Shaping a minibinder against a lipocalin/cytosolic fatty-acid binding domain-containing protein

The chemical problem at this site is that greasy side chains and polar groups lie side by side. Methionine, leucine, isoleucine and proline offer surface to bury, while nearby backbone groups need hydrogen-bond partners if they lose their water. The target is a lipocalin/cytosolic fatty-acid binding domain-containing protein from Deuterostomia, and a 94-residue minibinder meets its helices, strands and loops with two helices of its own.

The target sequence is: MAQLVGSWKLVRSESFEEYLKEMGVNTPMRKLATHMHPSCEIKRDGDSFSIKMNVPVITIHEQGFTIGVPFEDLLPNGLKQMTIARLEDENKIRFLEEEESDKPHVVVREVIGDEMIMTCSKGDVKCTRIFKRIEN

The starting binder is: MLEDYAEAYRQFLAVVLGTDGMDHNLKVEGKYIIVVITKDNGRKKIYLKFEYDEEKRKMRLVRKEGNKELAEEMGEELRAKLQYATDILREVKN

Backbone model:
């Protein structure tokens, strides 16, 4: 059974800079972000998850949440959003804004084989980031 | 010149430090980066000053003031994050 839990390394991104631009990230920060090649560590305890994004020697982002419980999510533009995570099946989690808008922000993390596919969208603008499982 | 990177530093810190109960303000003055962090509704405040040596390409924490616990937690963490960001920004053309 494929599972979200584990350690993952980013191996490919598609349209990430376009997504960041739509999210309001300025040009210097977009250049910084697109040159990062983070790893991702996902842990689970019951309905509670921890997702930690790292580059060598530093953690660049960390979030904890419980399925179905609104949490304060930090967006790539540095602003906060109230987000709800839904576990759609054992291999797929969807992150949605608590309050819907005309330009929805949606993130999906889905495991297929040994890859985790992260799809991020803001309105009609969408990116895909592919992570590969790291064997410890 | 670090001043060209100021806005990138601000957005980077907003992303990597999180904002739960914390405000931060960043200023660049020549080779120095000054970060003021306020946490717990103003009850914990620190001032951190970093110096960038352009020849050695090294970021150093040269001054820390304010809440002792917070300054010890964040001083080296921010130094490392600013070092990492600066290394990338120097390598990126436009």
């Amino acid at each position: 059974m494929a599972q979200l839990v584990g350690s993952w390394k980013l191996v490919r991104s598609e349209s990430f800079e376009e997504y960041l631009k739509e999210m309001g990230v300025n040009t210097p920060m977009r250049k910084l972000a697109t040159h990062m090649h983070p790893s991702c560590e996902i842990k689970r305890d019951g309905d509670s998850f921890s997702i930690k994004m790292n580059v060598p020697v530093i953690t660049i982002h960390e979030q904890g949440f419980t399925i179905g419980v609104p949490f304060e999510d930090l967006l790539p533009n540095g602003l906060k959003q109230m987000t709800i995570a839904r576990l759609e099946d054992e291999n797929k989690i969807r992150f949605l804004e608590e309050e819907e808008s005309d330009k929805p922000h949606v993130v999906v993390r889905e495991v297929i084989g040994d890859e985790m596919i992260m799809t991020c969208s803001k309105g009609d603008v969408k990116c895909t980031r592919i992570f590969k499982r790291i064997e410890n | 010149m670090l001043e060209d990177y100021a806005e990138a530093y601000r957005q980077f810190l907003a992303v990597v430090l999180g904002t739960d109960g914390m405000d931060h303000n960043l200023k660049v003055e020549g080779k120095y980066i000054i970060v003021v962090i306020t946490k717990d509704n103003g009850r914990k405040k620190i001032y951190l000053k970093f110096e960038y040596d352009e020849e050695k390409r090294k970021m150093r924490l040269v001054r820390k003031e304010g809440n002792k616990e917070l300054a010890e937690e964040m001083g080296e963490e921010l130094r490392a994050k600013l070092q990492y960001a600066t290394d990338i920004l120097r390598e990126v053309k436009n």

All structures here are computed, and the effects on binding are estimates that no experiment has checked. Each round edits the binder that is currently the running best and is judged against it.

Round 1 makes F12->R in helix 1, and the binder is predicted to bind more weakly. The phenylalanine lies against target M29, L32 and M36, whereas the arginine variant cannot be placed reliably. A charged group probably makes a poor substitute for a ring on such a nonpolar patch.

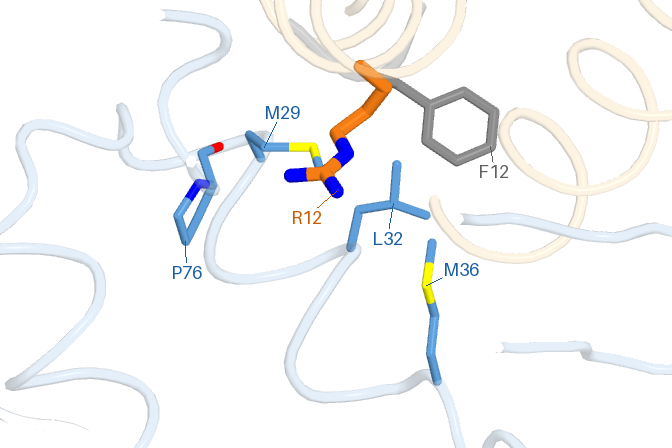
F12->R is laid onto the earlier pose, with the old side chain gray, the new one orange and target M29, L32, M36 and P76 blue. In every panel, a dashed line is a polar contact in that particular model; only those that persist from model to model count as bonds in the text.

Round 2 tries I88->Y in helix 2, and the modelled interaction gets weaker. Isoleucine rests on L32 and H35 of a target helix. With tyrosine there is no trustworthy pose, so the idea that its larger ring crowds this spot is only an inference.

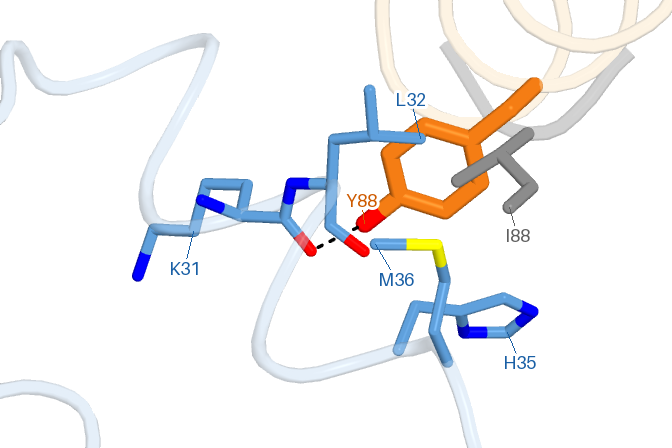
I88->Y is shown with target K31, L32, H35 and M36.

With K93->L in round 3, the binder is predicted to bind far more tightly. The lysine, in a loop at the binder's C-terminal end, has no lasting contact, but leucine settles against target P28 and K31. It plausibly covers the proline ring and the hydrocarbon part of the target lysine.

Helix 1 also gains contacts: binder A8 meets target M29, the backbone of binder E7 hydrogen-bonds to target N26, and binder Q11 bonds to the backbone of target G24. This variant becomes the running best.

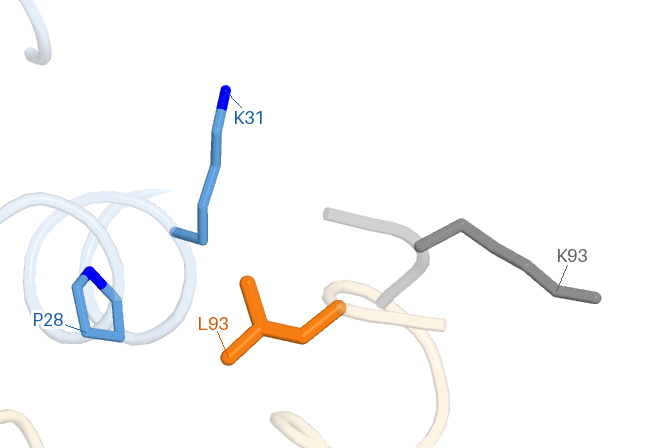
K93->L appears beside target P28 and K31.

Round 4 combines A14->W/L89->V/V92->N, and the modelled interaction gets much weaker. Beforehand, A14 in helix 1 touches target G78, while in helix 2 L89 covers target P28 and L32 and V92 covers target K31 and H35. The variant has no dependable pose. Added bulk, shorter reach and new polarity are all possible causes, and this round cannot separate them.

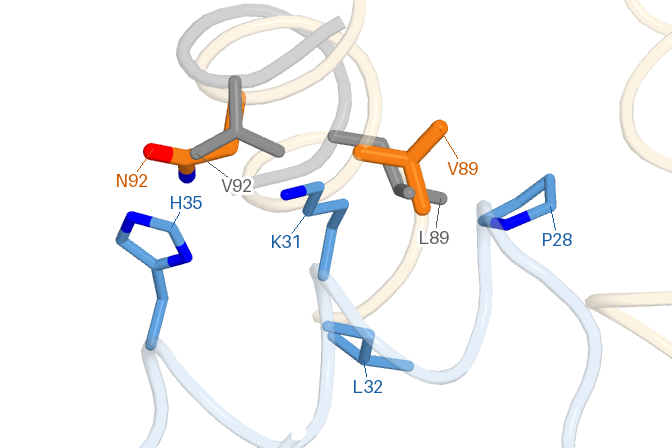
V92->N and L89->V are drawn with target P28, K31, L32 and H35.

In round 5, K81->L in helix 2 gives a binder predicted to bind much more weakly. Both side chains lie against target I58, so the local contact explains little. The losses are elsewhere: binder Q11 gives up its bond to the target G24 backbone, binder A14 leaves target G78, and binder Y84 leaves target I58. That suggests a shift in how the binder sits, and the lysine stays.

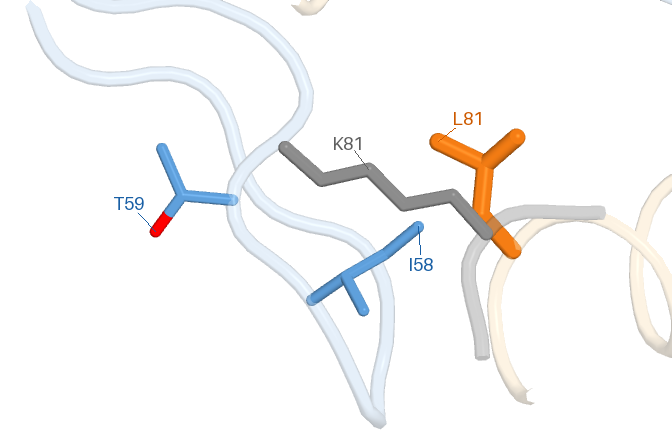
K81->L is shown next to target I58 and T59.

Round 6 makes D4->E in helix 1, and the modelled interaction gets weaker. The edit keeps the charge and adds a methylene, and either acid only grazes target P28. The contacts do not explain the result.

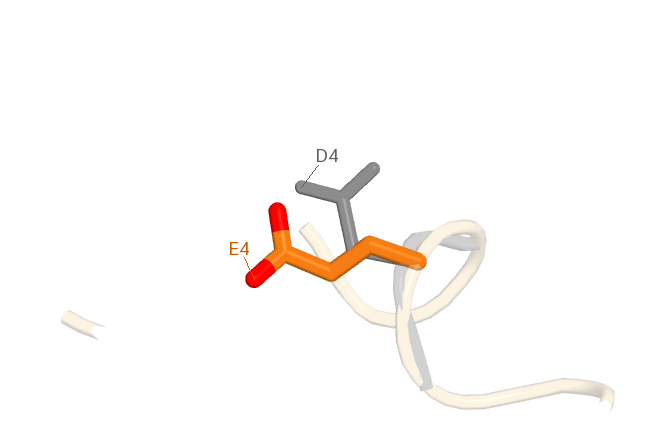
D4->E is shown with no target residue near enough to draw.

Round 7 brings E7->A/D20->R/E77->K, and the result is predicted to bind more tightly. Binder position 7 keeps its hydrogen bond to target N26, which uses the binder backbone and so needs no glutamate. Binder D20, further along helix 1, sits near the like charge of target E72, and arginine removes that pairing without forming a stable contact. Neither residue at position 77 in helix 2 engages the target steadily.

Binder Q11 also picks up target N77. Reduced repulsion is a reasonable reading, although no single edit can take the credit, and all three are carried forward.

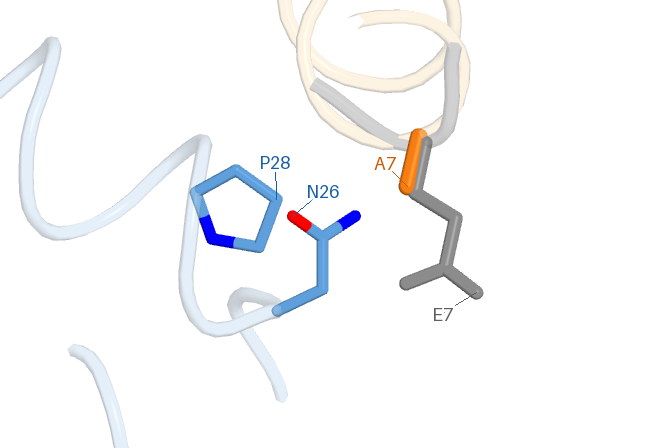
E7->A is drawn with target N26 and P28.

After D4->L/K81->R/L89->I in round 8, the modelled interaction is far weaker. Binder position 4 still only brushes target P28, and arginine at 81 reproduces the lysine's contact with target I58 and its bond to the T59 backbone. The visible change is at binder 89, where isoleucine loses target P28 and scarcely reaches L32. Binder L93 also comes off P28. Branching closer to the backbone may spoil the fit, though the other edits could contribute.

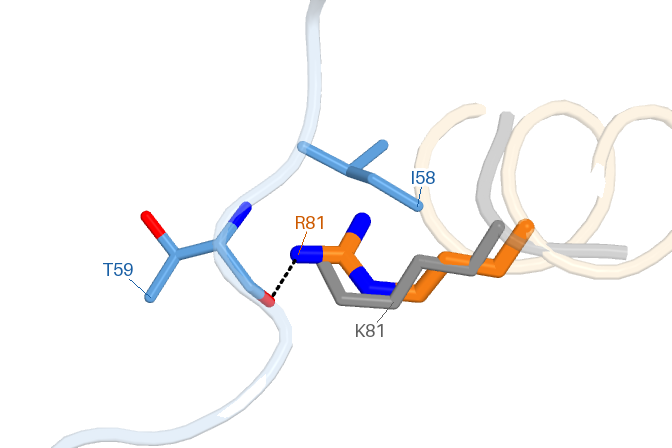
K81->R appears with target I58 and T59.

Round 9 tests F12->Y/V15->F/A85->W, which is predicted to bind much more weakly. Tyrosine keeps target M29 and M36 but loses L32, while tryptophan in helix 2 touches L32 as alanine did. Phenylalanine at binder 15 extends beyond target P76 to H61, L74 and L75.

Meanwhile binder A8, A14 and V16 lose target M29, G78 and I60, respectively. The larger side chains may prop the surfaces apart, so that one residue gains contact at its neighbours' expense.

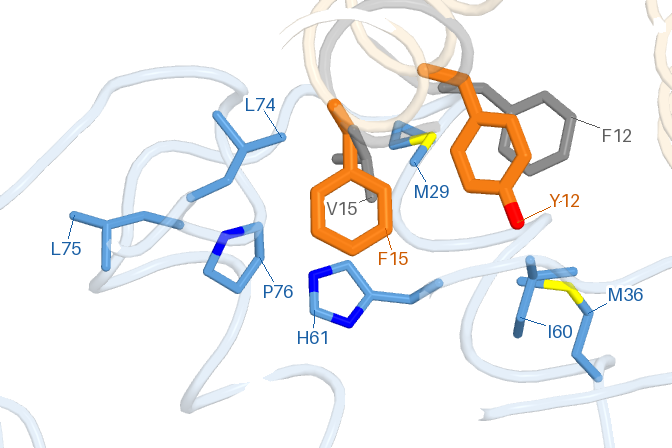
V15->F and F12->Y are shown among target M29, M36, I60, H61, L74, L75 and P76.

Round 10 makes F12->L alone, and the modelled interaction gets much weaker. Leucine holds on to target M29 but no longer reaches L32 or M36, and binder V16 loses target I60. Hydrophobicity alone seems insufficient here. Taken with the arginine and tyrosine variants, this suggests that the patch suits a broad, wholly nonpolar ring.

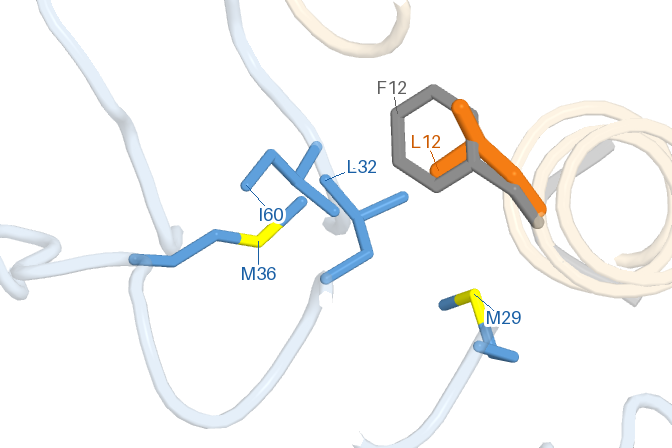
F12->L is drawn against target M29, L32, M36 and I60.

For Q11->H/V15->Y/Y84->M in round 11, the prediction is far weaker binding. In the running best, Q11 hydrogen-bonds to the backbone of target G24, N26 and N77 and to the N26 side chain. Binder V15 rests on target P76, and binder Y84 spans target M36, V55 and I58. The variant finds no convincing placement. Histidine may be unable to copy the bonding of glutamine's flexible amide, but any of these edits could be responsible.

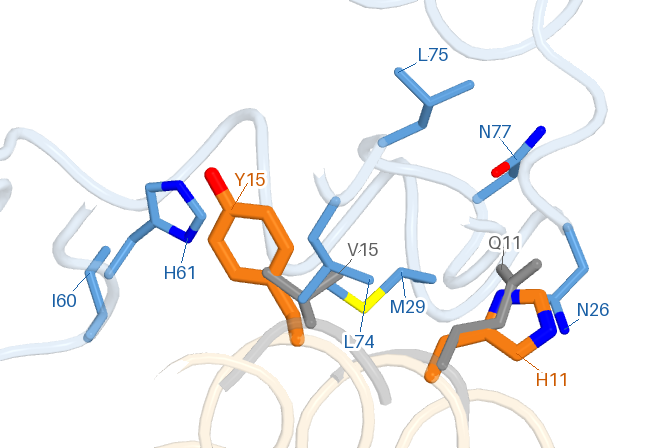
Q11->H and V15->Y appear with target N26, M29, I60, H61, L74, L75 and N77.

Round 12 applies K81->L to the current running best, and the binder is predicted to bind more tightly. Lysine lies on target I58 and bonds to the T59 backbone, whereas leucine only skims V57 and I58. Binder R20 now takes over both of the lysine's roles, and binder V15 gains target H61. Binder Q11, A14 and Y84 lose their packing against target N77, G78 and I58, respectively.

The same edit fares badly in round 5, when binder position 20 is still aspartate. The likely lesson is that the lysine becomes dispensable once another donor can reach the target strand, although the backgrounds also differ at binder positions 7 and 77. The leucine is kept.

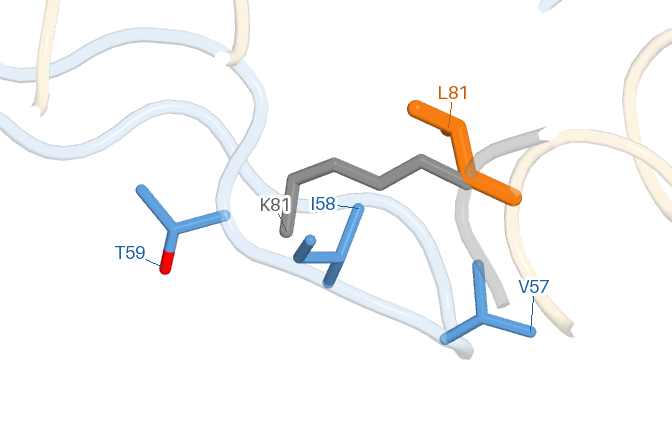
K81->L is shown beside target V57, I58 and T59.

Round 13 changes helix 2 with A80->L/Y84->F/I88->A, and the modelled interaction gets weaker. Leucine makes less contact with target V57 than alanine did, while phenylalanine keeps the tyrosine's partners, target M36, V55 and V57. Alanine at binder 88 touches target H35 in place of L32. Binder A85 also loses L32 and binder K77 loses target I58, although binder L89 gains target P28. Uncovering L32 may be the cost, but no edit is isolated.

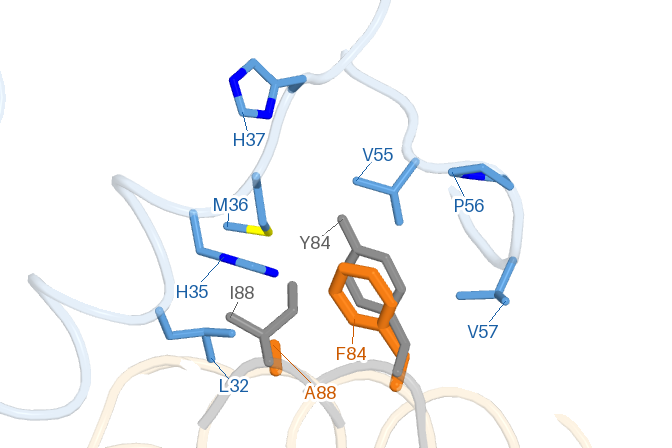
Y84->F and I88->A are drawn with target L32, H35, M36, H37, V55, P56 and V57.

In round 14, K77->N leaves predicted binding about the same. By now this helix 2 lysine leans on target I58, and asparagine does too, so the contact does not appear to need a positive charge. The running best retains lysine.

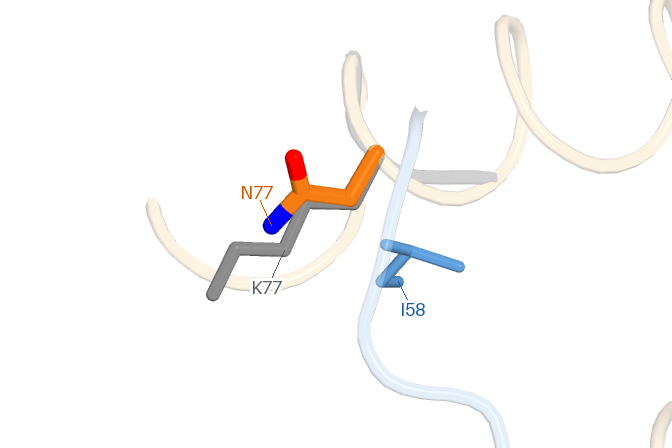
K77->N appears next to target I58.

Round 15 tries A14->K, and the modelled interaction is essentially unchanged. Alanine lightly touches target L74 and G78, and lysine lies more fully on G78. Binder Q11 trades packing on target N26 for N77, while binder V15 loses target H61 and P76. The gains and losses may cancel, and the edit is not kept.

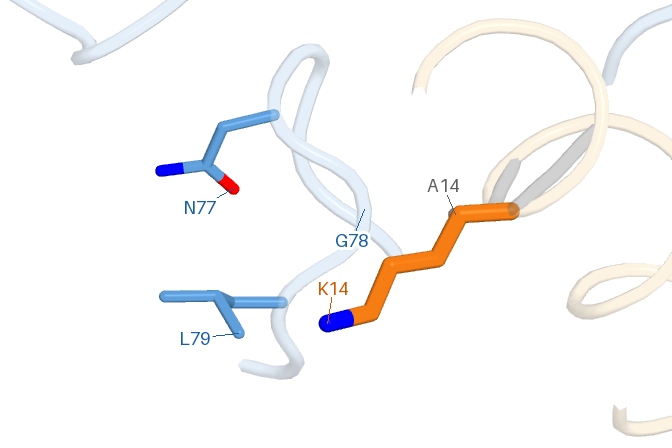
A14->K is shown with target N77, G78 and L79.

With D4->P in round 16, the binder is predicted to bind about as tightly as before. Both residues make only glancing contact with target P28. Proline is often tolerated in the first turn of a helix, which may apply here. Aspartate stays.

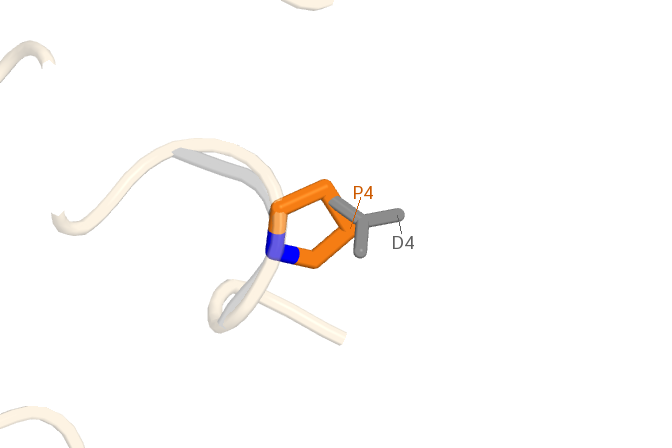
D4->P is shown without target residues, since none lies close enough.

The best design overall is the one from round 12, carrying E7->A/D20->R/E77->K/K81->L/K93->L. It is predicted to bind far more tightly than the start, and its interface is modelled with confidence.

Its sequence is: MLEDYAAAYRQFLAVVLGTRGMDHNLKVEGKYIIVVITKDNGRKKIYLKFEYDEEKRKMRLVRKEGNKELAEEMGEKLRALLQYATDILREVLN

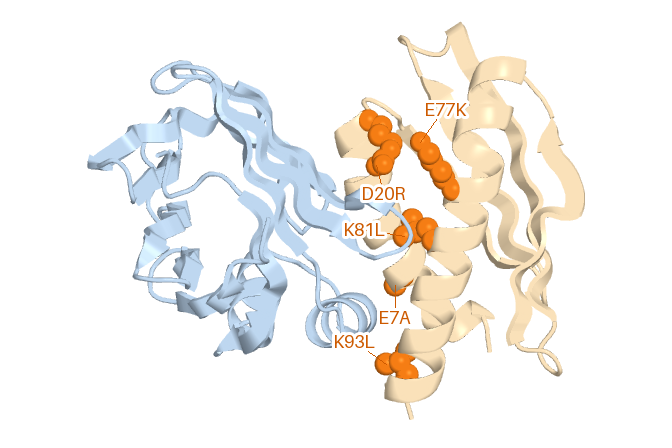
The whole complex has the target in pale blue, the binder in pale orange and the side chains that differ from the start as orange spheres.

For this target, the predictions favor a closely fitted nonpolar surface over the helical patch. That means phenylalanine at binder 12 against target M29, L32, M36 and I60, with binder A85, I88 and L89 gathered around L32. Leucine at binder 93 extends the cover to target P28 and K31 and gives the clearest gain from a single edit. Binder A8, V15, V16, Y84 and V92 supply surrounding packing, though none is tested alone.

The predictions also favor polar side chains that can reach target backbone: glutamine at binder 11 for the loop at G24 and N26, and a long donor for T59. In the best design that donor is binder R20, which also replaces an acid near target E72. Binder positions 4, 14 and 77 tolerate some changes, although glutamate at 4 is disfavored. The things to avoid are a charged or smaller residue at binder 12, tyrosine at 88, several bulkier rings introduced together, and leucine at 81 before another residue can take over at the target strand.